# Editing a Minibinder Against a HEPN Family Nuclease

The target was a HEPN family nuclease from Gammaproteobacteria.

Target sequence: MEYTQEENLLIQSYMNVSFITELTNLGFLKSDWYLNANFQDKYVHKHFPSIGIDNQGMILFFLYSLLVLPKELIQQKFPAEFEAVNTIVDKEKSFAQSTYNSDSNGIDYVRHIRNAVSHARVSFNSSQEVEFEDKYNNNECTIRIPLKDFGKVLSTLQVIYVKYIEQLQIKQKSSC

Starting binder sequence: GPMTVEELYREFKRMLDEFLANGATEEARQTLLAQFRETLARSGNKRAVKDALVDLYFDYLAAGKLAAVYAIAEMIEIAK

Modelled complex:
């Protein structure tokens, strides 16, 4: 199937996240294949298993791919699905505080997490939580989500991409 | 009185299972949403509705029932 350059970017971004997620679920870093592989970068080969794939940098890359990149091209097409992300985060968060007037009727978690990711204000804390800080002028929003529940947030974002890809496939078939 | 998370979960699960059994068609989706709006109106507890829907979301996702997952996202938006 042929896709536009923009559609290909989003498909490839999803494929990167999905591929890494599958390797993690299969235990790739502890596999015989990995242990016996002849990496050019010996530092990465030796140390990456102890860092793991669920490290702070990888979460930033996953969220950039799943939340930042689709803002302009996908988010307006799937308002229900992005609202579901807001509802899921609201249930799974351990802490949220916002000074933004726009949040007075409920925090827009998608917006604030996307902004935090765009500025690399994503960190882990000693309580095993992912923390997002969105700061602009005199406003701030802080959101903490337990690491054990963060996979749920990532899964909901991946589901939106699956729906987008399904719609692209339907569009391609109908043009035949 | 207000419906509990457990009561709402069971009722929504029945609706979603029926939706899937009817082939997840547009007609089945309209029936599902009509039933959902009716239960939402008499539920007396929007928080319990959202909690039940989030629980069902992940249960159907784990079962690979994406049509139900998409429908639940729409139900969550209606409940907002």
């Amino acid at each position: 199937m042929e896709y536009t350059q923009e559609e290909n970017l989003l498909i490839q971004s999803y494929m990167n996240v999905s591929f890494i997620t599958e390797l993690t679920n299969l235990g790739f870093l502890k596999s015989d294949w990995y242990l016996n592989a002849n990496f050019q970068d010996k530092y990465v080969h030796k140390h990456f298993p102890s860092i793991g794939i669920d490290n702070q940098g990888m979460i930033l890359f996953f969220l950039y791919s799943l939340l930042v990149l689709p803002k302009e091209l996908i988010q307006q097409k799937f308002p229900a699905e992005f609202e579901a992300v807001n509802t899921i985060v609201d249930k799974e968060k351990s802490f949220a505080q916002s000074t933004y007037n726009s949040d007075s009727n409920g925090i827009d978690y998608v917006r604030h997490i996307r902004n935090a990711v765009s500025h690399a204000r994503v960190s882990f804390n000693s309580s095993q939580e992912v923390e997002f800080e969105d700061k602009y002028n005199n406003n701030e929003c802080t959101i903490r989500i337990p690491l054990k529940d963060f996979g749920k947030v990532l899964s909901t974002l991946q589901v939106i991409y699956v729906k987008y890809i399904e719609q692209l496939q339907i569009k391609q078939k109908s043009s035949c | 009185g207000p419906m509990t998370v457990e009561e709402l979960y069971r009722e929504f699960k029945r609706m979603l299972d029926e939706f899937l059994a009817n082939g997840a068609t547009e007609e089945a989706r309209q029936t599902l949403l009509a039933q959902f709006r009716e239960t939402l109106a008499r539920s007396g507890n929007k928080r319990a509705v959202k909690d039940a829907l989030v629980d069902l979301y992940f249960d159907y996702l784990a079962a690979g029932k994406l049509a139900a997952v998409y429908a639940i996202a729409e139900m969550i938006e209606i409940a907002k």

All structures and binding effects described here were computed, not measured.

## 1. Positions 58 and 74

The first variant changed the binder's F to W at position 58 and E to A at position 74. F58, on helix 3, had packed against target I88 and K152, while E74, on helix 4, grazed target A80.

The calculation strongly disfavored the pair, and the starting design remained the incumbent, the best so far. No reliable binding arrangement emerged. Tryptophan may have been too bulky, although neither edit was tested alone.

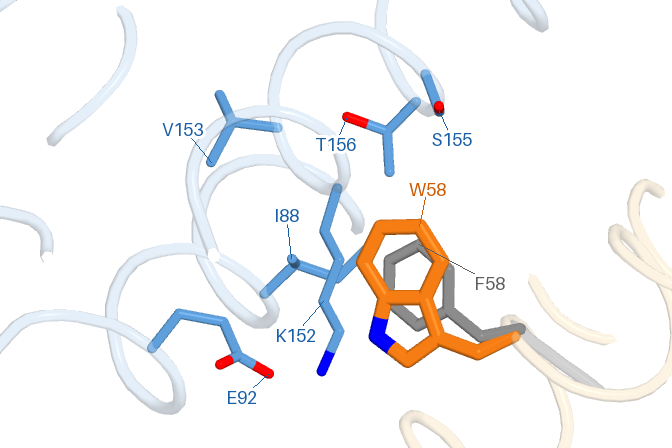
F58W overlaid on the incumbent's pose near target I88 and K152, with the old side chain gray, the new one orange and target residues blue. Here and below, any dashes link polar atoms that lie close in one sampled model; the text follows the consensus of the predictions, so the two can differ.

## 2. Positions 54 and 80

The edits were V to Y at position 54 and K to I at position 80. V54, on helix 3, had nestled against target T87, I88 and K91. K80, at the binder's tail, formed a salt bridge with target E83.

Binding was predicted to weaken greatly, and the variant could not be placed with confidence. Crowding by tyrosine and loss of the charge pair were both plausible causes.

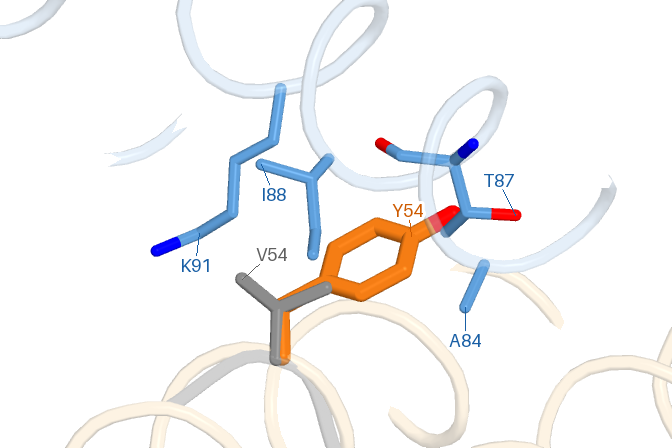
V54Y overlaid on the incumbent's pose near target T87, I88 and K91.

## 3. Positions 74 and 77

This variant carried E to Y at position 74 and E to Q at position 77. On helix 4, E74 had brushed target A80 and E77 had packed against it.

The predicted effect was neutral, so the incumbent stayed. Both new residues packed on A80, and binder Y70 traded its hydrogen bond with target E166 for one with the backbone of target V159. Removing these negative charges apparently offered no net gain.

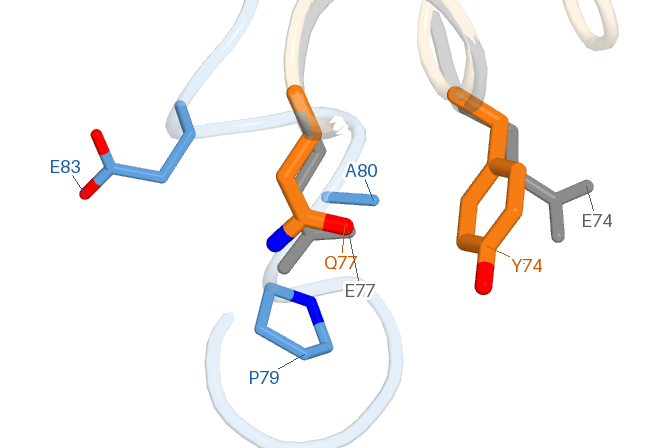
E74Y and E77Q near target P79, A80 and E83.

## 4. Positions 66 and 76

Helix 4 received L to R at position 66 and I to M at position 76. L66 had only skimmed target V162 and E166, while I76 rested on target A84 and T87.

The pair was predicted to strengthen binding, and the variant became the incumbent. R66 packed on V162 and formed a salt bridge with E166, while M76 kept the same partners. Arginine's long stem and positive tip plausibly suited a nonpolar residue beside an acid, but either edit could have contributed.

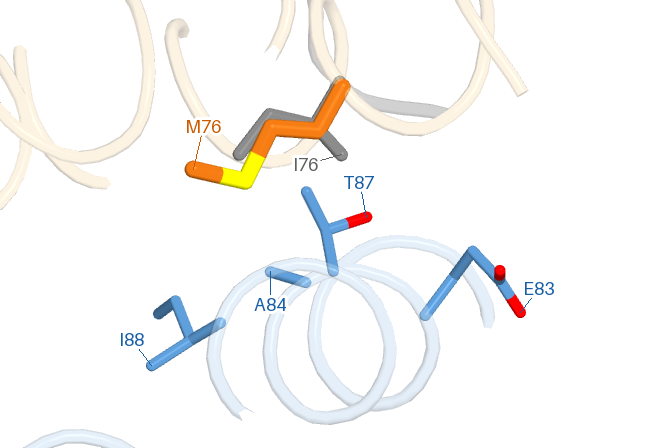
I76M near target A84 and T87.

## 5. Positions 60 and 67

Next came Y to F at position 60, on helix 3, and A to S at position 67, on helix 4. Neither original residue consistently touched the target.

The calculation favored this variant, making it the incumbent. The new residues also lacked steady target contacts, leaving the gain unexplained.

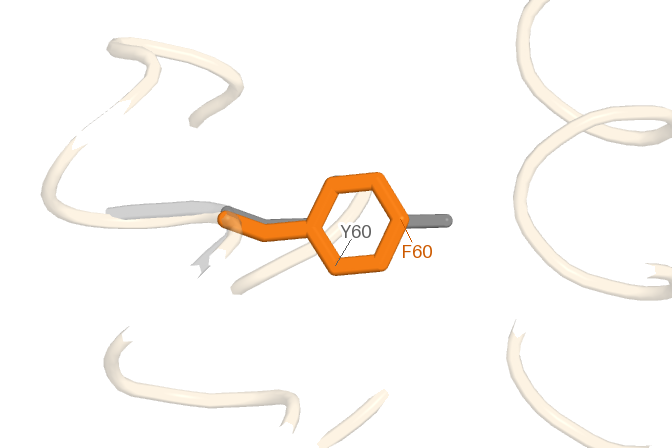
Y60F, with no target residue close enough to be drawn.

## 6. Positions 58 and 76

The edits were F to V at position 58 and M to L at position 76. F58 had contacted target I88 and K152, and M76 target A84 and T87.

They were predicted to destabilize the complex severely. L76 retained its partners, but V58 lost I88 and scarcely reached K152. Binder R47 also lost a salt bridge with target D90. Valine was probably too short to replace the ring, though leucine may have shared responsibility.

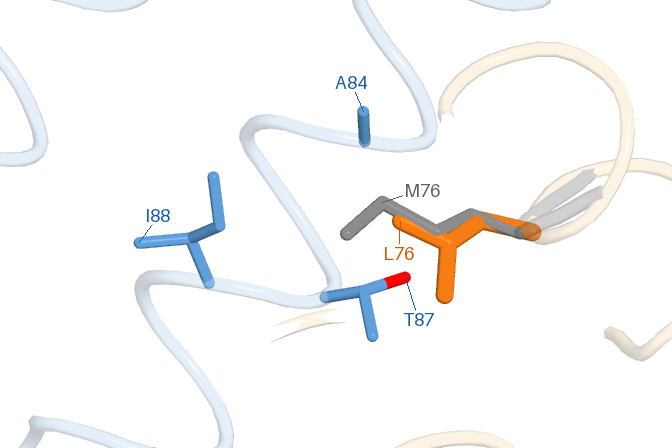
M76L near target A84, T87 and I88.

## 7. Positions 47 and 55

Helix 3 received R to Y at position 47 and D to Q at position 55. R47 had formed a salt bridge with target D90 while lying near the like-charged target K93. D55 was paired with target K91.

The predicted effect was strongly negative, with no dependable pose. Neutral side chains could preserve neither salt bridge, a likely explanation.

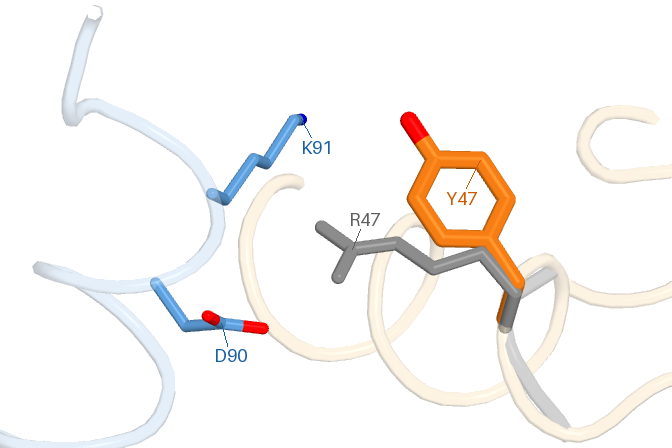
R47Y overlaid on the incumbent's pose near target D90 and K91.

## 8. Position 76

A single edit, M to I at position 76, restored the starting residue. M76 had lain against target A84 and T87.

The reversal was computed to be unfavorable. I76 touched the same residues, while binder V54 lost target T87 and binder F58 gained target T156. This isolated a preference for methionine, whose flexible, unbranched chain perhaps let the helices settle better.

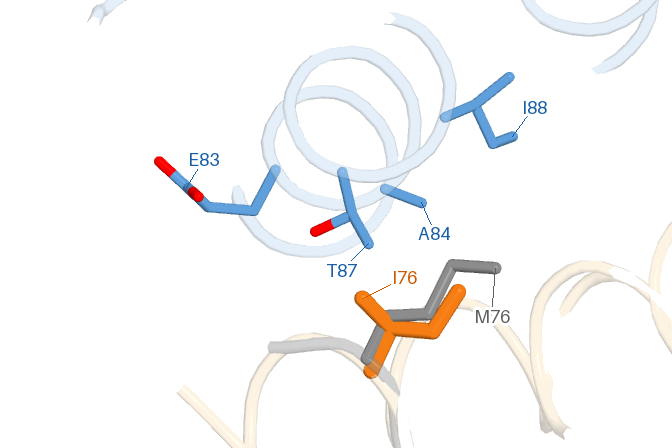
M76I near target A84 and T87.

## 9. Positions 76 and 77

This variant combined M to I at position 76 with E to D at position 77. M76 had packed on target A84 and T87, and E77 on target A80 and E83.

The calculation disfavored the combination. I76 kept its partners, but the shorter D77 no longer reached E83. Since isoleucine had been unfavorable alone, aspartate's contribution was uncertain.

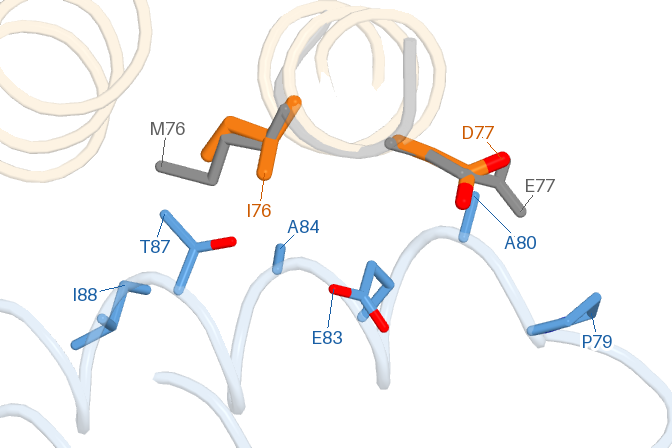
M76I and E77D near target A80, E83, A84 and T87.

## 10. Positions 54 and 61

The edits, both on helix 3, were V to I at position 54 and L to Y at position 61. V54 had touched target T87, I88 and K91, and L61 target V159.

Much weaker binding was predicted, and no convincing complex formed in the model. Both side chains grew, suggesting that at least one site lacked spare room.

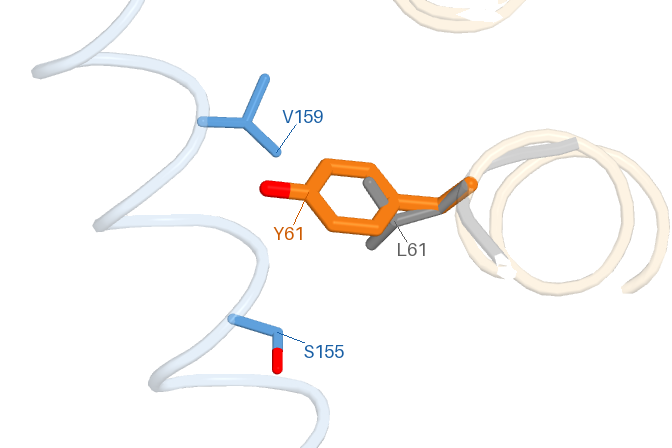
L61Y overlaid on the incumbent's pose near target S155 and V159.

## 11. Positions 54 and 73

Here the edits were V to P at position 54 and A to F at position 73. V54 had contacted target T87, I88 and K91, while A73, on helix 4, lay against target E81.

The pair was computed to be highly unfavorable. F73 reached target E81, A84, T156, V159 and I160, but P54 kept only K91, and binder K50 and M76 both lost T87. Proline may have distorted helix 3, or the new ring may have wedged the surfaces apart.

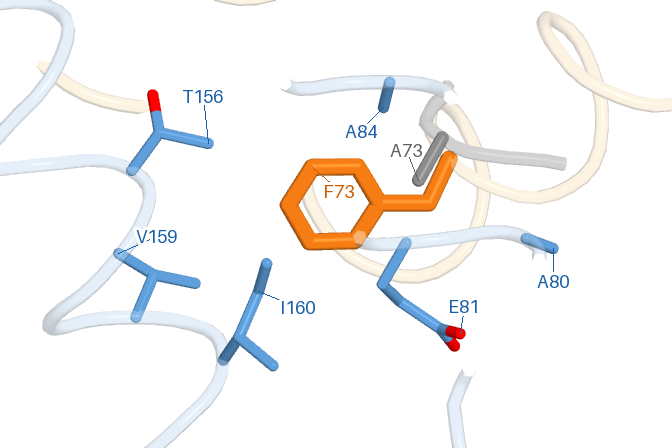
A73F among target E81, A84, T156, V159 and I160.

## 12. Positions 66 and 69

Helix 4 received R to A at position 66 and V to A at position 69. R66 had packed on target V162 and paired with target E166, while V69 grazed target V159.

A large destabilization was predicted, and the binder's placement became uncertain. Losing arginine's salt bridge and packing probably mattered, though V69 might also have supported the fold.

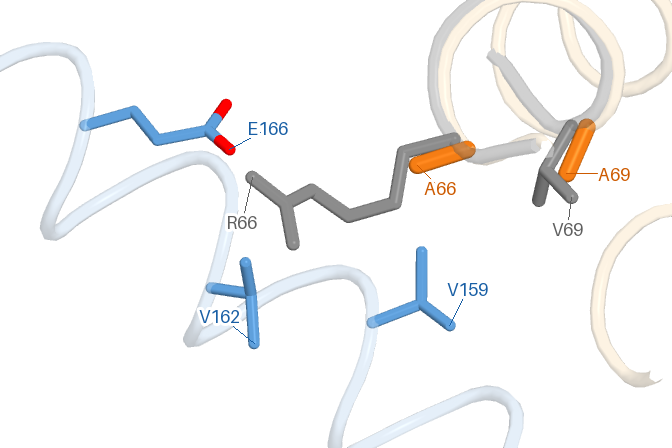
R66A and V69A overlaid on the incumbent's pose near target V159, V162 and E166.

## 13. Position 61

The sole edit was L to E at position 61, where leucine had packed against target V159.

It was predicted to weaken binding. E61 formed a hydrogen bond with target S155 but gave up V159. That bond apparently did not repay the lost hydrophobic packing and the cost of drawing a charge away from water.

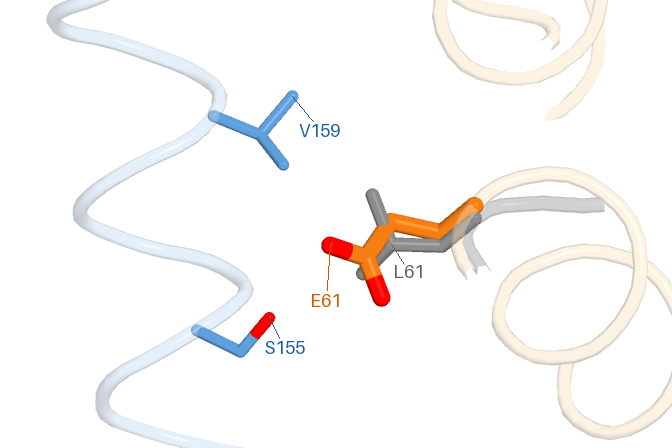
L61E near target S155 and V159.

## 14. Position 77

The sole edit was E to L at position 77, where glutamate had rested on target A80 and E83.

The predicted effect was strongly positive, and this variant became the incumbent. L77 kept both contacts and added target P79. Leucine likely suited the nonpolar proline and alanine while removing a negative charge beside E83. Glutamine, in variant 3, had also removed that charge without a net gain, which pointed toward packing.

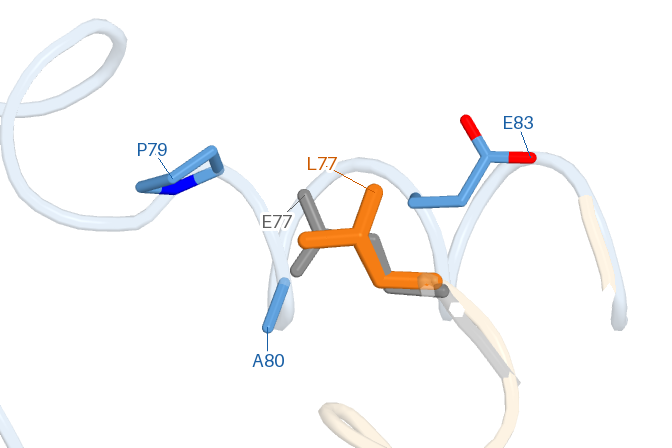
E77L near target P79, A80 and E83.

## 15. Positions 54 and 77

The edits were V to E at position 54 and L to M at position 77. V54 had packed on target T87, I88 and K91, and L77 on target P79, A80 and E83.

The calculation heavily disfavored them. E54 lost T87 and sat near the like-charged target E92, while M77 lost E83. The salt bridge to target K91 shifted from binder D55 to D51. Repulsion and poorer packing may both have contributed.

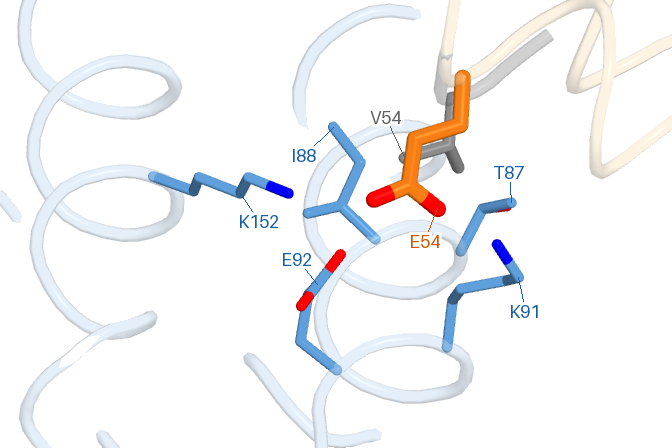
V54E near target T87, I88, K91 and E92.

## 16. Positions 50 and 80

This variant carried K to S at position 50 and K to D at position 80. K50, on helix 3, had leaned on target T87, while K80 paired with target E83.

The complex was predicted to be far less stable, and no trustworthy pose was found. Aspartate would presumably repel E83, and serine might fall short of T87.

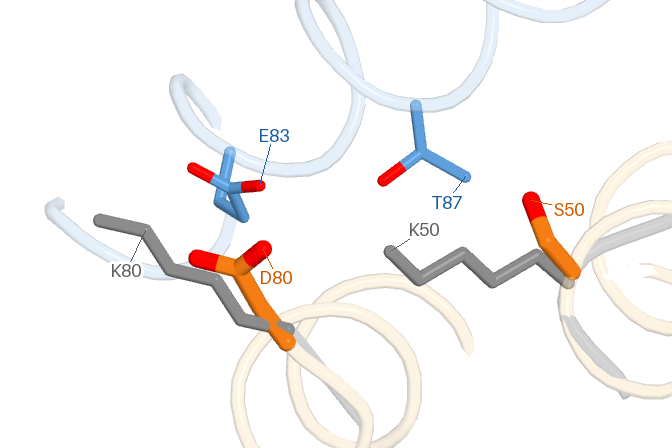
K50S and K80D overlaid on the incumbent's pose near target E83 and T87.

## 17. Positions 47 and 80

The edits were R to E at position 47 and K to R at position 80. In this incumbent, R47 lay near target K93 without its earlier bridge to target D90. K80 paired with target E83.

The predicted effect was negative. E47 approached the like-charged D90, and R80 touched E83 without forming a salt bridge. Either change could have spoiled the charge matching.

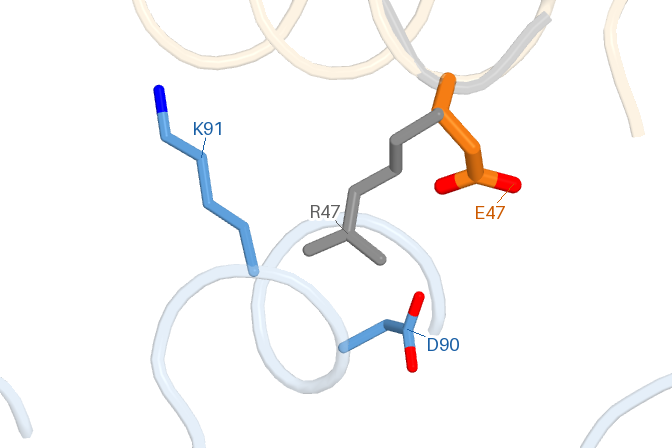
R47E near target D90 and K91.

## 18. Positions 50 and 80

This variant combined K to N at position 50 with K to D at position 80. The lysines had contacted target T87 and E83, respectively.

The pair was computed to be very unfavorable, leaving no well-defined pose. The resemblance to variant 16 was consistent with repulsion between D80 and E83, but both variants also removed K50.

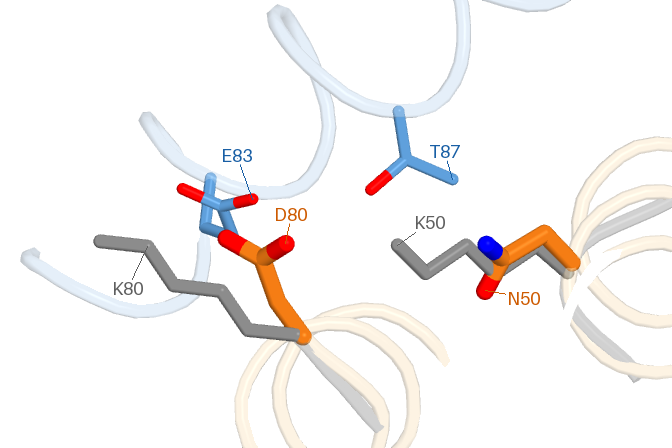
K50N and K80D overlaid on the incumbent's pose near target E83 and T87.

## The final design and the target's preferences

Variant 14 was the best overall, carrying F60, R66, S67, M76 and L77. It was predicted to bind much more strongly than the starting design, through a confidently modelled interface.

Final binder sequence: GPMTVEELYREFKRMLDEFLANGATEEARQTLLAQFRETLARSGNKRAVKDALVDLYFDFLAAGKRSAVYAIAEMMLIAK

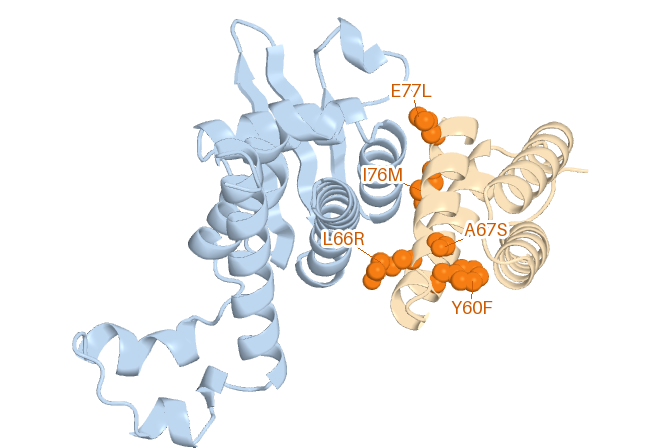
The final complex, with the target pale blue, the binder pale orange and side chains that differ from the start as orange spheres.

The predictions favored closely fitting nonpolar side chains on binder helices 3 and 4. Single edits gave the clearest evidence: leucine over glutamate at 77, against target P79 and A80; methionine over isoleucine at 76, against target A84 and T87; and leucine over glutamate at 61, against target V159. Paired edits supported keeping compact V54 and aromatic F58 against target I88. Binder Y57 and Y70 also carried the interface but were never varied.

Around this packing, the predictions favored complementary charges: binder D55 with target K91, R66 with target E166, and K80 with target E83. They disfavored variants that resized the side chains at 54 or 58, put proline into helix 3, shortened K50, or placed acids near target E83, D90 or E92, although paired edits left each individual cost uncertain.